Designing a minibinder against a polymerase beta nucleotidyltransferase domain

A phenylalanine on one of the target's helices offers a binder a flat, nonpolar ring to lean against. Around it lie a tyrosine, a second phenylalanine and a patch of acidic side chains. The target is a polymerase beta nucleotidyltransferase domain-containing protein from Bacillota, and the binder is a 65-residue minibinder that meets it with two helices. All structures and outcomes here are computed predictions, and none comes from an assay.

Target sequence: MNVNMEKTIVSFLKEKLSSSLIYLFGSTVKGTVHNGSDIDIAFLSEKKLDTYDLFMMAQELAEKLEREVDLIDLSQASTVFQAQIIQTGKVIYCNNETEKAQFEMKTLKMYAKLNEDRSEILLNIEGSGSIYEK

Starting binder sequence: MSREELREEYEELKENLKGAIKGRDRYLKKAAKDPEVYGYPANFYIELAEEMSKKLKELEEKLNQ

The two are predicted to dock like this:
């Protein structure tokens, strides 16, 4: 991912969505990008878009970048997917560091709570011996 | 809307549906290995493709009138 592509992404999302926080994630960040590889983008915005409008914006951006683009609205993504993006993504734009910190902290706390609840359920299943009762 | 404009909308949506299906298939492949992480984006594209398919059928019906 070159600096000019990042600038194009940031300008587009600021203009169209007034985005306050933008991550790159997926293969783009892992350094496995090849010619024609997808560009995976996640953003935070107060504007609420339906699924089709978001897809159409991704297609418009893809045309400008001459790459396939996946555009994820973090406010609508699952906690698990948000956590994956926060932990493995690269921030390319942030206009409010306090808001970012609050978003990331909230997401990771919810993720930790989700894992705690799953561990309790799994321990209850094992304690019942359901898998090993033959 | 003229019949020509309706035909253009139909063809554009048909191409966009291919893109949505591509996104669906990409995330279904990932979700097969890690459904907890990739279930959300897989479902996003599944529902998108279903809505596009429904609208495409509606446009086809109008074109046949």
């Amino acid at each position: 991912m070159n600096v000019n592509m990042e600038k194009t992404i940031v300008s587009f999302l600021k203009e169209k969505l007034s985005s306050s926080l933008i991550y790159l994630f997926g293969s783009t960040v892992k350094g496995t990008v090849h010619n024609g590889s997808d560009i995976d983008i996640a953003f935070l915005s107060e504007k609420k878009l339906d699924t089709y409008d978001l897809f159409m914006m991704a297609q418009e951006l893809a045309e400008k970048l001459e790459r396939e683009v996946d555009l994820i609205d973090l406010s609508q993504a699952s906690t698990v997917f948000q956590a994956q993006i926060i932990q493995t993504g690269k921030v390319i734009y942030c206009n409010n560091e306090t808001e970012k910190a609050q978003f990331e902290m909230k997401t990771l706390k919810m993720y930790a709570k989700l894992n705690e609840d799953r561990s309790e359920i799994l321990l209850n299943i094992e304690g019942s011996g359901s898998i090993y009762e033959k | 809307m003229s019949r020509e404009e309706l035909r253009e909308e139909y063809e554009e949506l048909k191409e966009n549906l291919k893109g949505a299906i591509k996104g669906r298939d990409r995330y279904l492949k990932k979700a097969a290995k890690d459904p907890e992480v990739y279930g959300y984006p897989a479902n996003f594209y599944i529902e998108l493709a279903e809505e596009m398919s429904k609208k495409l059928k509606e446009l086809e019906e109008k074109l046949n009138q």

That first phenylalanine is the target's Phe55, with Tyr52 beside it. The second is Phe81, and the acidic patch comprises Asp38, Asp40, Glu68 and Asp70. Each round makes one or more swaps in the best design so far and is judged against it.

Round 1 changes binder Lys22 to Ala and Tyr38 to Ser. The lysine forms a salt bridge with target Glu68, and the tyrosine rests on target Phe81. The pair is predicted to be damaging and is dropped. No reliable complex emerges. Losing a charge pair or an aromatic contact could each account for this.

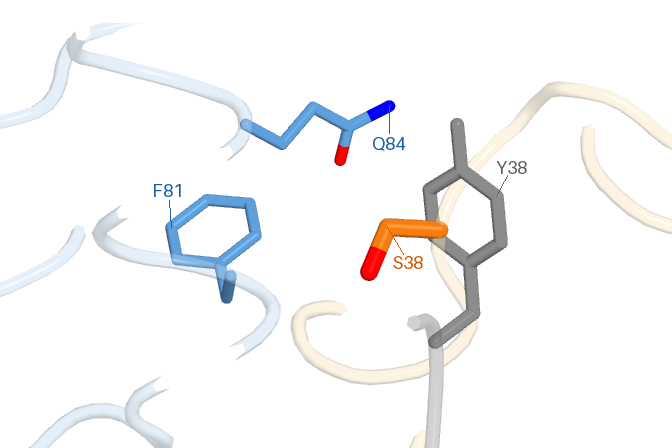
Binder Tyr38 to Ser near target Phe81 and Gln84, with the old side chain in gray, the new one in orange and target residues in blue. Throughout, dashed lines are the polar contacts of just the one model drawn; a bond that most other predictions lack is treated as absent in the text.

Round 2 swaps Leu48 to Ala on the binder's second helix, where the leucine touches target Thr51, Tyr52 and Phe55. The result is a predicted loss, and the leucine stays. The binder's placement becomes uncertain, perhaps because, with these particular neighbors, nothing makes up for the missing nonpolar bulk.

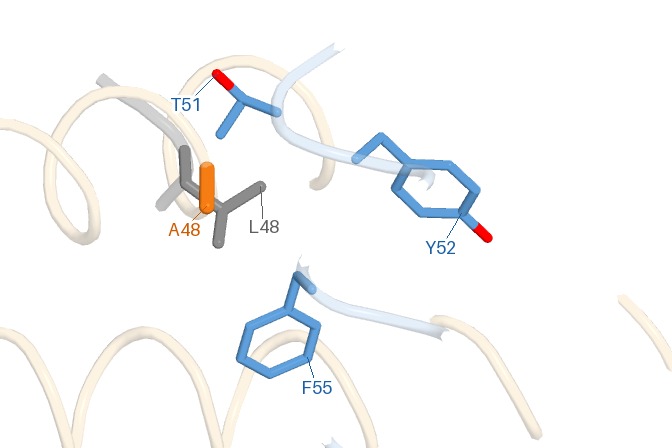
Binder Leu48 to Ala, with target Thr51, Tyr52 and Phe55.

Round 3 takes Ala20 to Met on the binder's first helix. The alanine's methyl group lies against target Phe55. The modelled interaction gets much weaker, and the swap is discarded. No convincing docking is found. A likely reason is that the helix passes too close to the ring to fit a long side chain.

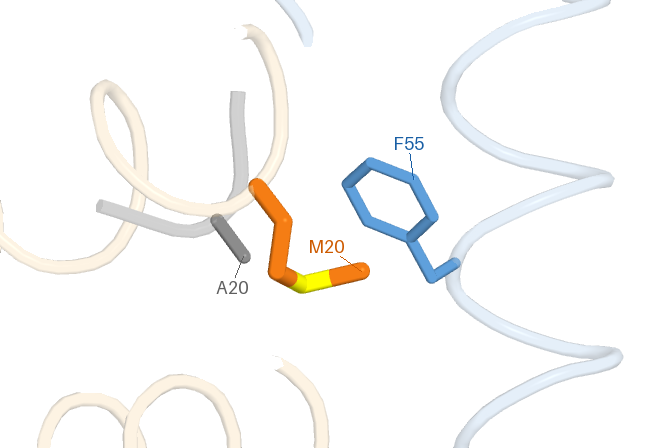
Binder Ala20 to Met beside target Phe55.

Round 4 changes binder Leu13 to Arg, Tyr40 to Asn, Phe44 to Trp and Leu48 to Phe. Leu13 touches target Tyr52, and Phe44 touches Thr51 and Leu54. Tyr40 covers the target's Gln76, Ala77, Ser78 and Phe81 and hydrogen-bonds to the Gln76 backbone, while Leu48 meets Thr51, Tyr52 and Phe55. The set is computed to be very unfavorable and is rejected. There is no dependable complex to inspect. Added charge, a lost ring and crowding are all possible causes.

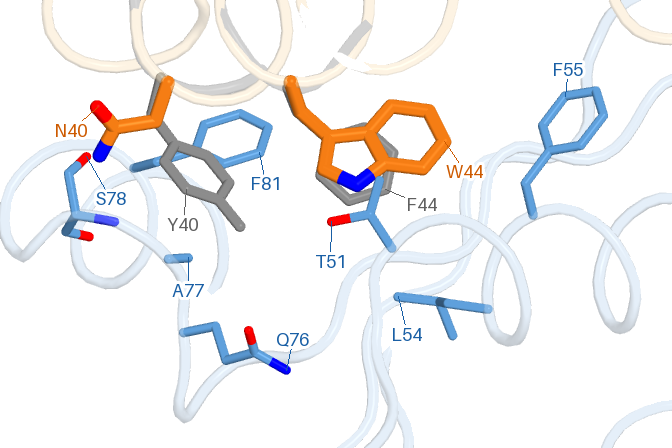
Binder Tyr40 to Asn and Phe44 to Trp, laid onto the earlier design's pose, with target Thr51, Leu54, Phe55, Gln76, Ala77, Ser78 and Phe81.

Round 5 changes binder Lys22 to Arg, Tyr27 to Trp, Glu51 to Ala and Met52 to Ile. Lys22 pairs with target Glu68, Tyr27 hydrogen-bonds to Asp70, Glu51 has no lasting contact, and Met52 lies on the target's Tyr52 and Phe55. The combination is predicted to be advantageous, and all four swaps enter the best design so far.

Arg22 keeps the salt bridge. Trp27 keeps the hydrogen bond and also reaches target Phe25, Asp40 and Phe81. Ile52 touches only target Tyr52, Ala51 makes no steady contact, and binder Tyr38 gains a hydrogen bond to target Gln84. Tryptophan's broad ring and NH donor plausibly suit this boundary between acidic and aromatic surface, though no single swap can take the credit.

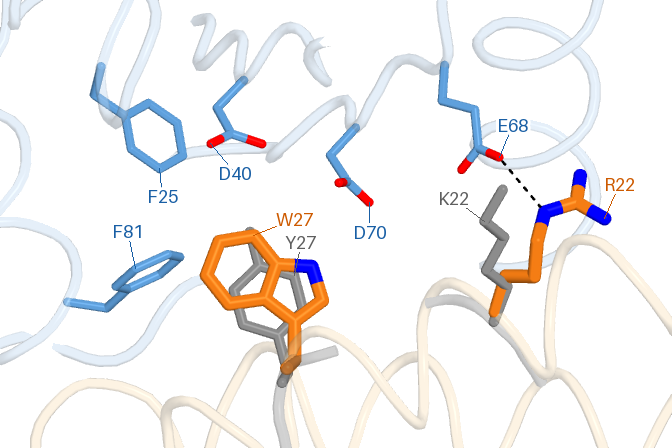
Binder Tyr27 to Trp and Lys22 to Arg, with target Phe25, Asp40, Glu68, Asp70 and Phe81.

Round 6 shortens binder Ile52 to Val, at the contact with target Tyr52. The modelled interaction gets weaker, so isoleucine remains. Valine still touches the tyrosine, but the distant hydrogen bond from binder Tyr38 to target Gln84 disappears. One carbon fewer may loosen the fit, although the contacts do not establish this.

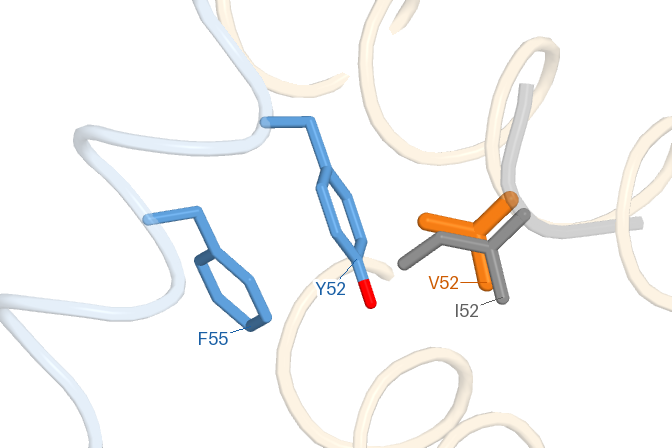
Binder Ile52 to Val, with target Tyr52 and Phe55.

Round 7 changes binder Trp27 to Phe, Tyr40 to Phe, Pro41 to Leu and Ile52 to Met. Trp27 and Tyr40 hydrogen-bond to target Asp70 and the Gln76 backbone, respectively, and both touch Phe81, as does Pro41. Ile52 meets target Tyr52. This is a predicted loss, and none is kept. Phe27 touches only Asp70, and neither new ring can donate a hydrogen bond. Leu41 adds target Ile72 and Met52 regains Phe55, but these additions apparently fail to offset what is lost.

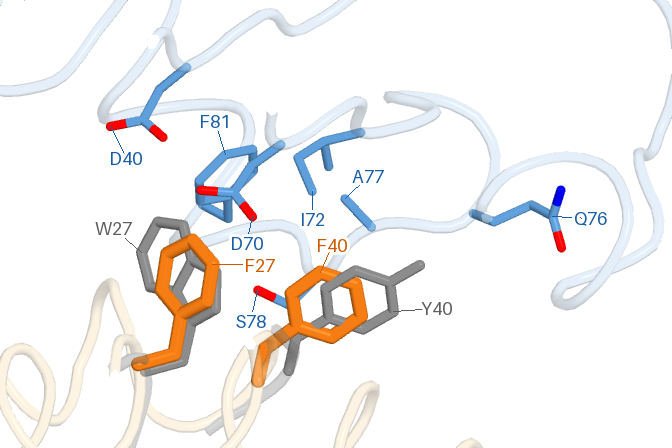
Binder Tyr40 to Phe and Trp27 to Phe, with target Asp40, Asp70, Ile72, Gln76, Ala77, Ser78 and Phe81.

Round 8 swaps binder Arg22 to Asp, at the salt bridge with target Glu68. The change is predicted to be severely damaging, and arginine is retained. The aspartate finds no steady partner. It probably costs twice, by removing an attraction and by bringing negative charge toward an acidic surface.

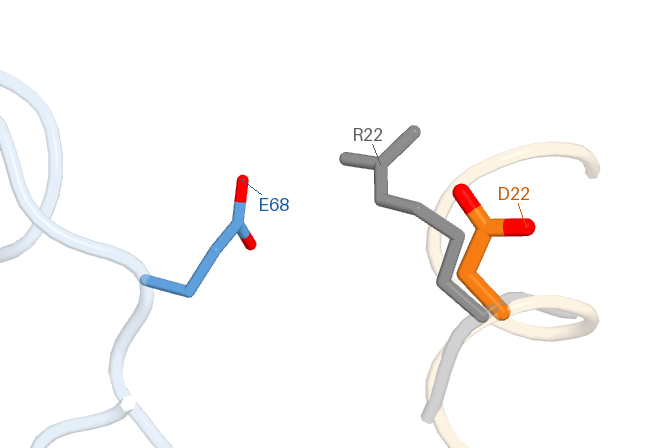
Binder Arg22 to Asp near target Glu68.

Round 9 changes binder Asn16 to Gln and Tyr40 to Phe. In the best design so far, Asn16 hydrogen-bonds to target Tyr52 and touches Phe55, while Tyr40 bonds to the Gln76 backbone. The pair is computed to be strongly unfavorable and is set aside. Gln16 keeps its hydrogen bond and extends to target Met56. Phe40 keeps the ring contacts but loses the backbone bond. The missing hydroxyl is a suspect, though the longer glutamine may also fit poorly.

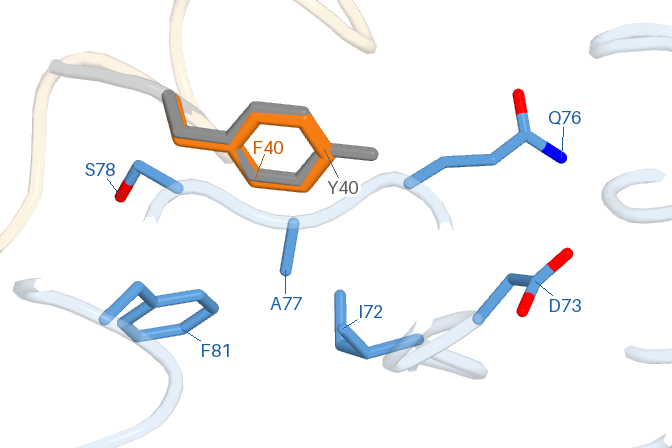
Binder Tyr40 to Phe, with target Ile72, Asp73, Gln76, Ala77, Ser78 and Phe81.

Round 10 changes binder Arg26 to His and Glu36 to Tyr. Arg26 forms salt bridges with target Asp38, Asp40 and Asp70, while Glu36 touches Val80 and pairs with Arg118. A large predicted loss follows, and both are dropped. His26 only grazes Asp38 and Asp70. Tyr36 stays on Val80 and hydrogen-bonds to target Asn115. The salt bridges at both positions are gone, which likely outweighs the new bond.

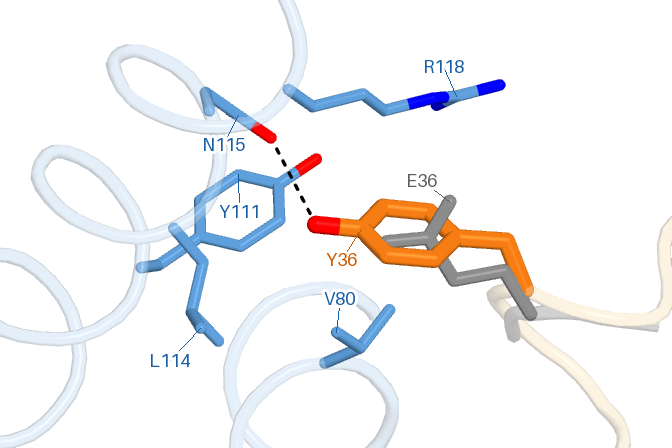
Binder Glu36 to Tyr, with target Val80, Tyr111, Leu114, Asn115 and Arg118.

Round 11 changes binder Leu13 to Ile, Asn16 to Lys, Glu36 to Tyr and Pro41 to Phe. Leu13 and Asn16 both meet target Tyr52, Glu36 pairs with Arg118, and Pro41 sits against Phe81. The modelled interaction gets far weaker, and the set is discarded. The binder finds no well-defined position. Losing the charge pair or forcing a ring into proline's small space could contribute.

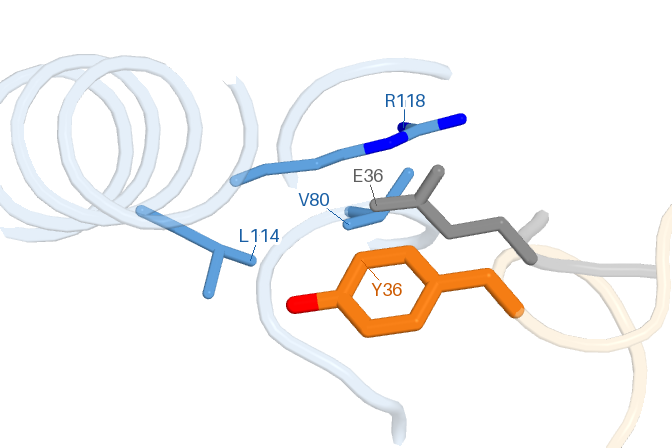
Binder Glu36 to Tyr, with target Val80, Leu114 and Arg118.

Round 12 changes binder Glu12 to Leu and Phe44 to Glu. Glu12 just brushes target Met56, and Phe44 covers Thr51 and Leu54. This is predicted to be highly damaging, and neither is adopted. No trustworthy arrangement results. Putting a carboxylate against a largely nonpolar patch seems the likelier cause.

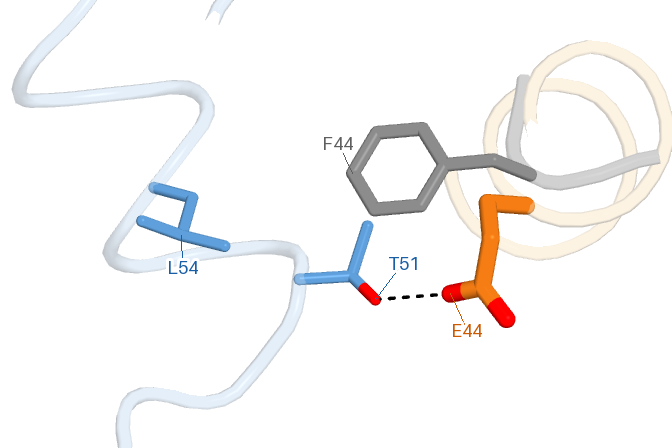
Binder Phe44 to Glu, with target Thr51 and Leu54.

Round 13 changes binder Asn16 to Phe and Phe44 to Tyr. The asparagine contacts target Tyr52 and Phe55, and the phenylalanine contacts Thr51 and Leu54. The outcome is computed to be very unfavorable, so both original residues stay. Docking is again unresolved. Both swaps add bulk against the same target helix, which may leave too little room.

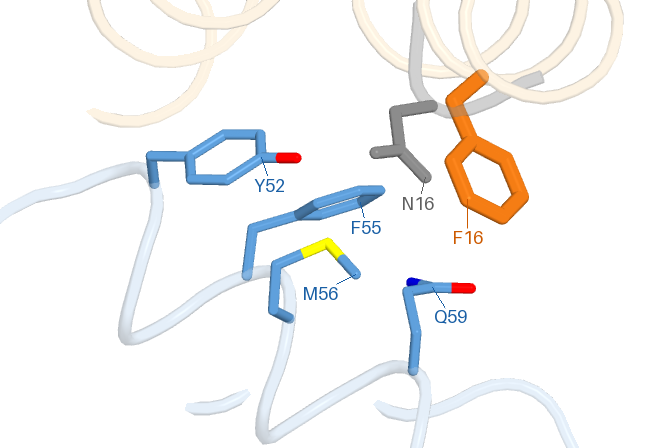
Binder Asn16 to Phe, with target Tyr52, Phe55, Met56 and Gln59.

Round 14 tries binder Leu48 to Ala again, now alongside the swaps from round 5. The leucine still touches target Thr51, Tyr52 and Phe55. The result is a predicted gain, and this becomes the best design so far.

Ala48 touches only Phe55, and contacts shift elsewhere. Binder Asn16 reaches target Met56, Val37 moves from Gln84 to Phe81, and Glu36 gains a backbone hydrogen bond with Ser78. Binder Trp27 leaves target Phe25, and Tyr40 loses its bond to Gln76. The smaller residue may let the helices settle differently. Since the same swap was a predicted loss in round 2, its effect evidently depends on the rest of the binder.

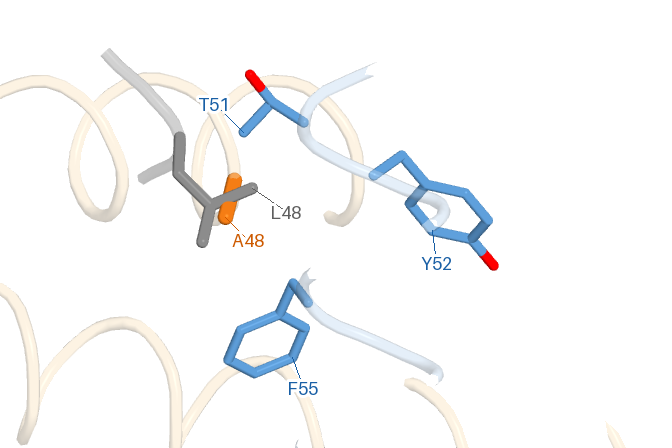
Binder Leu48 to Ala, with target Thr51, Tyr52 and Phe55.

Round 15 changes binder Arg7 to Glu, Arg22 to Lys, Ser53 to Ile and Lys55 to Arg. Arg7 and Ser53 have no steady target contact, Arg22 pairs with target Glu68, and Lys55 touches Tyr52. The modelled interaction gets much weaker, and the set is dropped. Lys22 preserves the salt bridge and Arg55 adds a hydrogen bond to target Tyr52, while binder Leu13 loses that tyrosine. These modest changes do not explain so large a loss.

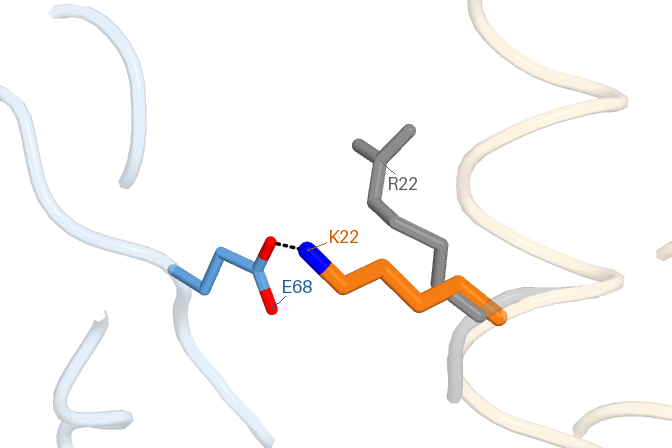
Binder Arg22 to Lys beside target Glu68.

Round 16 changes binder Leu6 to Lys and Gly23 to Ala, both on the first helix and neither in steady contact with the target. The pair is predicted to be advantageous and is kept. Lys6 remains off the interface, and Ala23 lightly touches target Asp70. Binder Val37 returns to target Gln84 and Tyr40 gains Phe81, while a few other contacts lapse. Alanine may steady the helix better than flexible glycine, and lysine may suit an exposed position, but their effects cannot be separated.

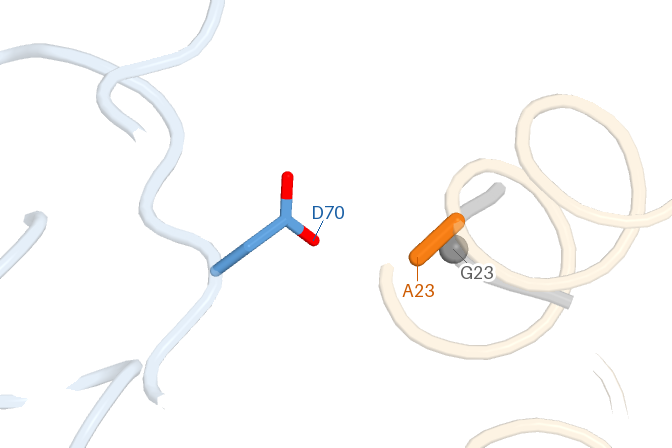
Binder Gly23 to Ala beside target Asp70.

This design is the best overall, with a confidently modelled interface and predicted binding far better than the start's. It carries Lys6, Arg22, Ala23, Trp27, Ala48, Ala51 and Ile52.

Final binder sequence: MSREEKREEYEELKENLKGAIRARDRWLKKAAKDPEVYGYPANFYIEAAEAISKKLKELEEKLNQ

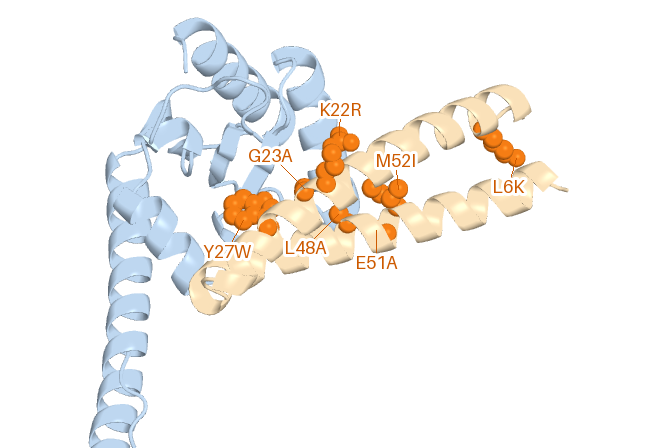
The final complex, with the target in pale blue, the binder in pale orange and side chains that differ from the start as orange spheres.

The predictions favor a close, mostly nonpolar fit over the target's Tyr52 and Phe55 helix. On the binder, that means small Ala20 and Ile52 rather than valine, with Leu13, Asn16 and Phe44 retained. Ala48 is favored only with the round 5 swaps present. Around target Phe81, the favored designs keep binder Val37, Tyr38, Tyr40 and Pro41, although none was tested alone.

Toward the acidic patch, the predictions favor positive side chains at binder positions 22 and 26, and aromatic hydrogen-bond donors, Trp27 and Tyr45, at target Asp70. Binder Glu36 supplies the opposite charge for target Arg118. They disfavor an acid at binder position 22 and a long side chain at 20. Less certainly, since these swaps came in groups, they argue against extra bulk at 16 or 41, replacing Phe44, and stripping the hydrogen-bond donors from 27 and 40.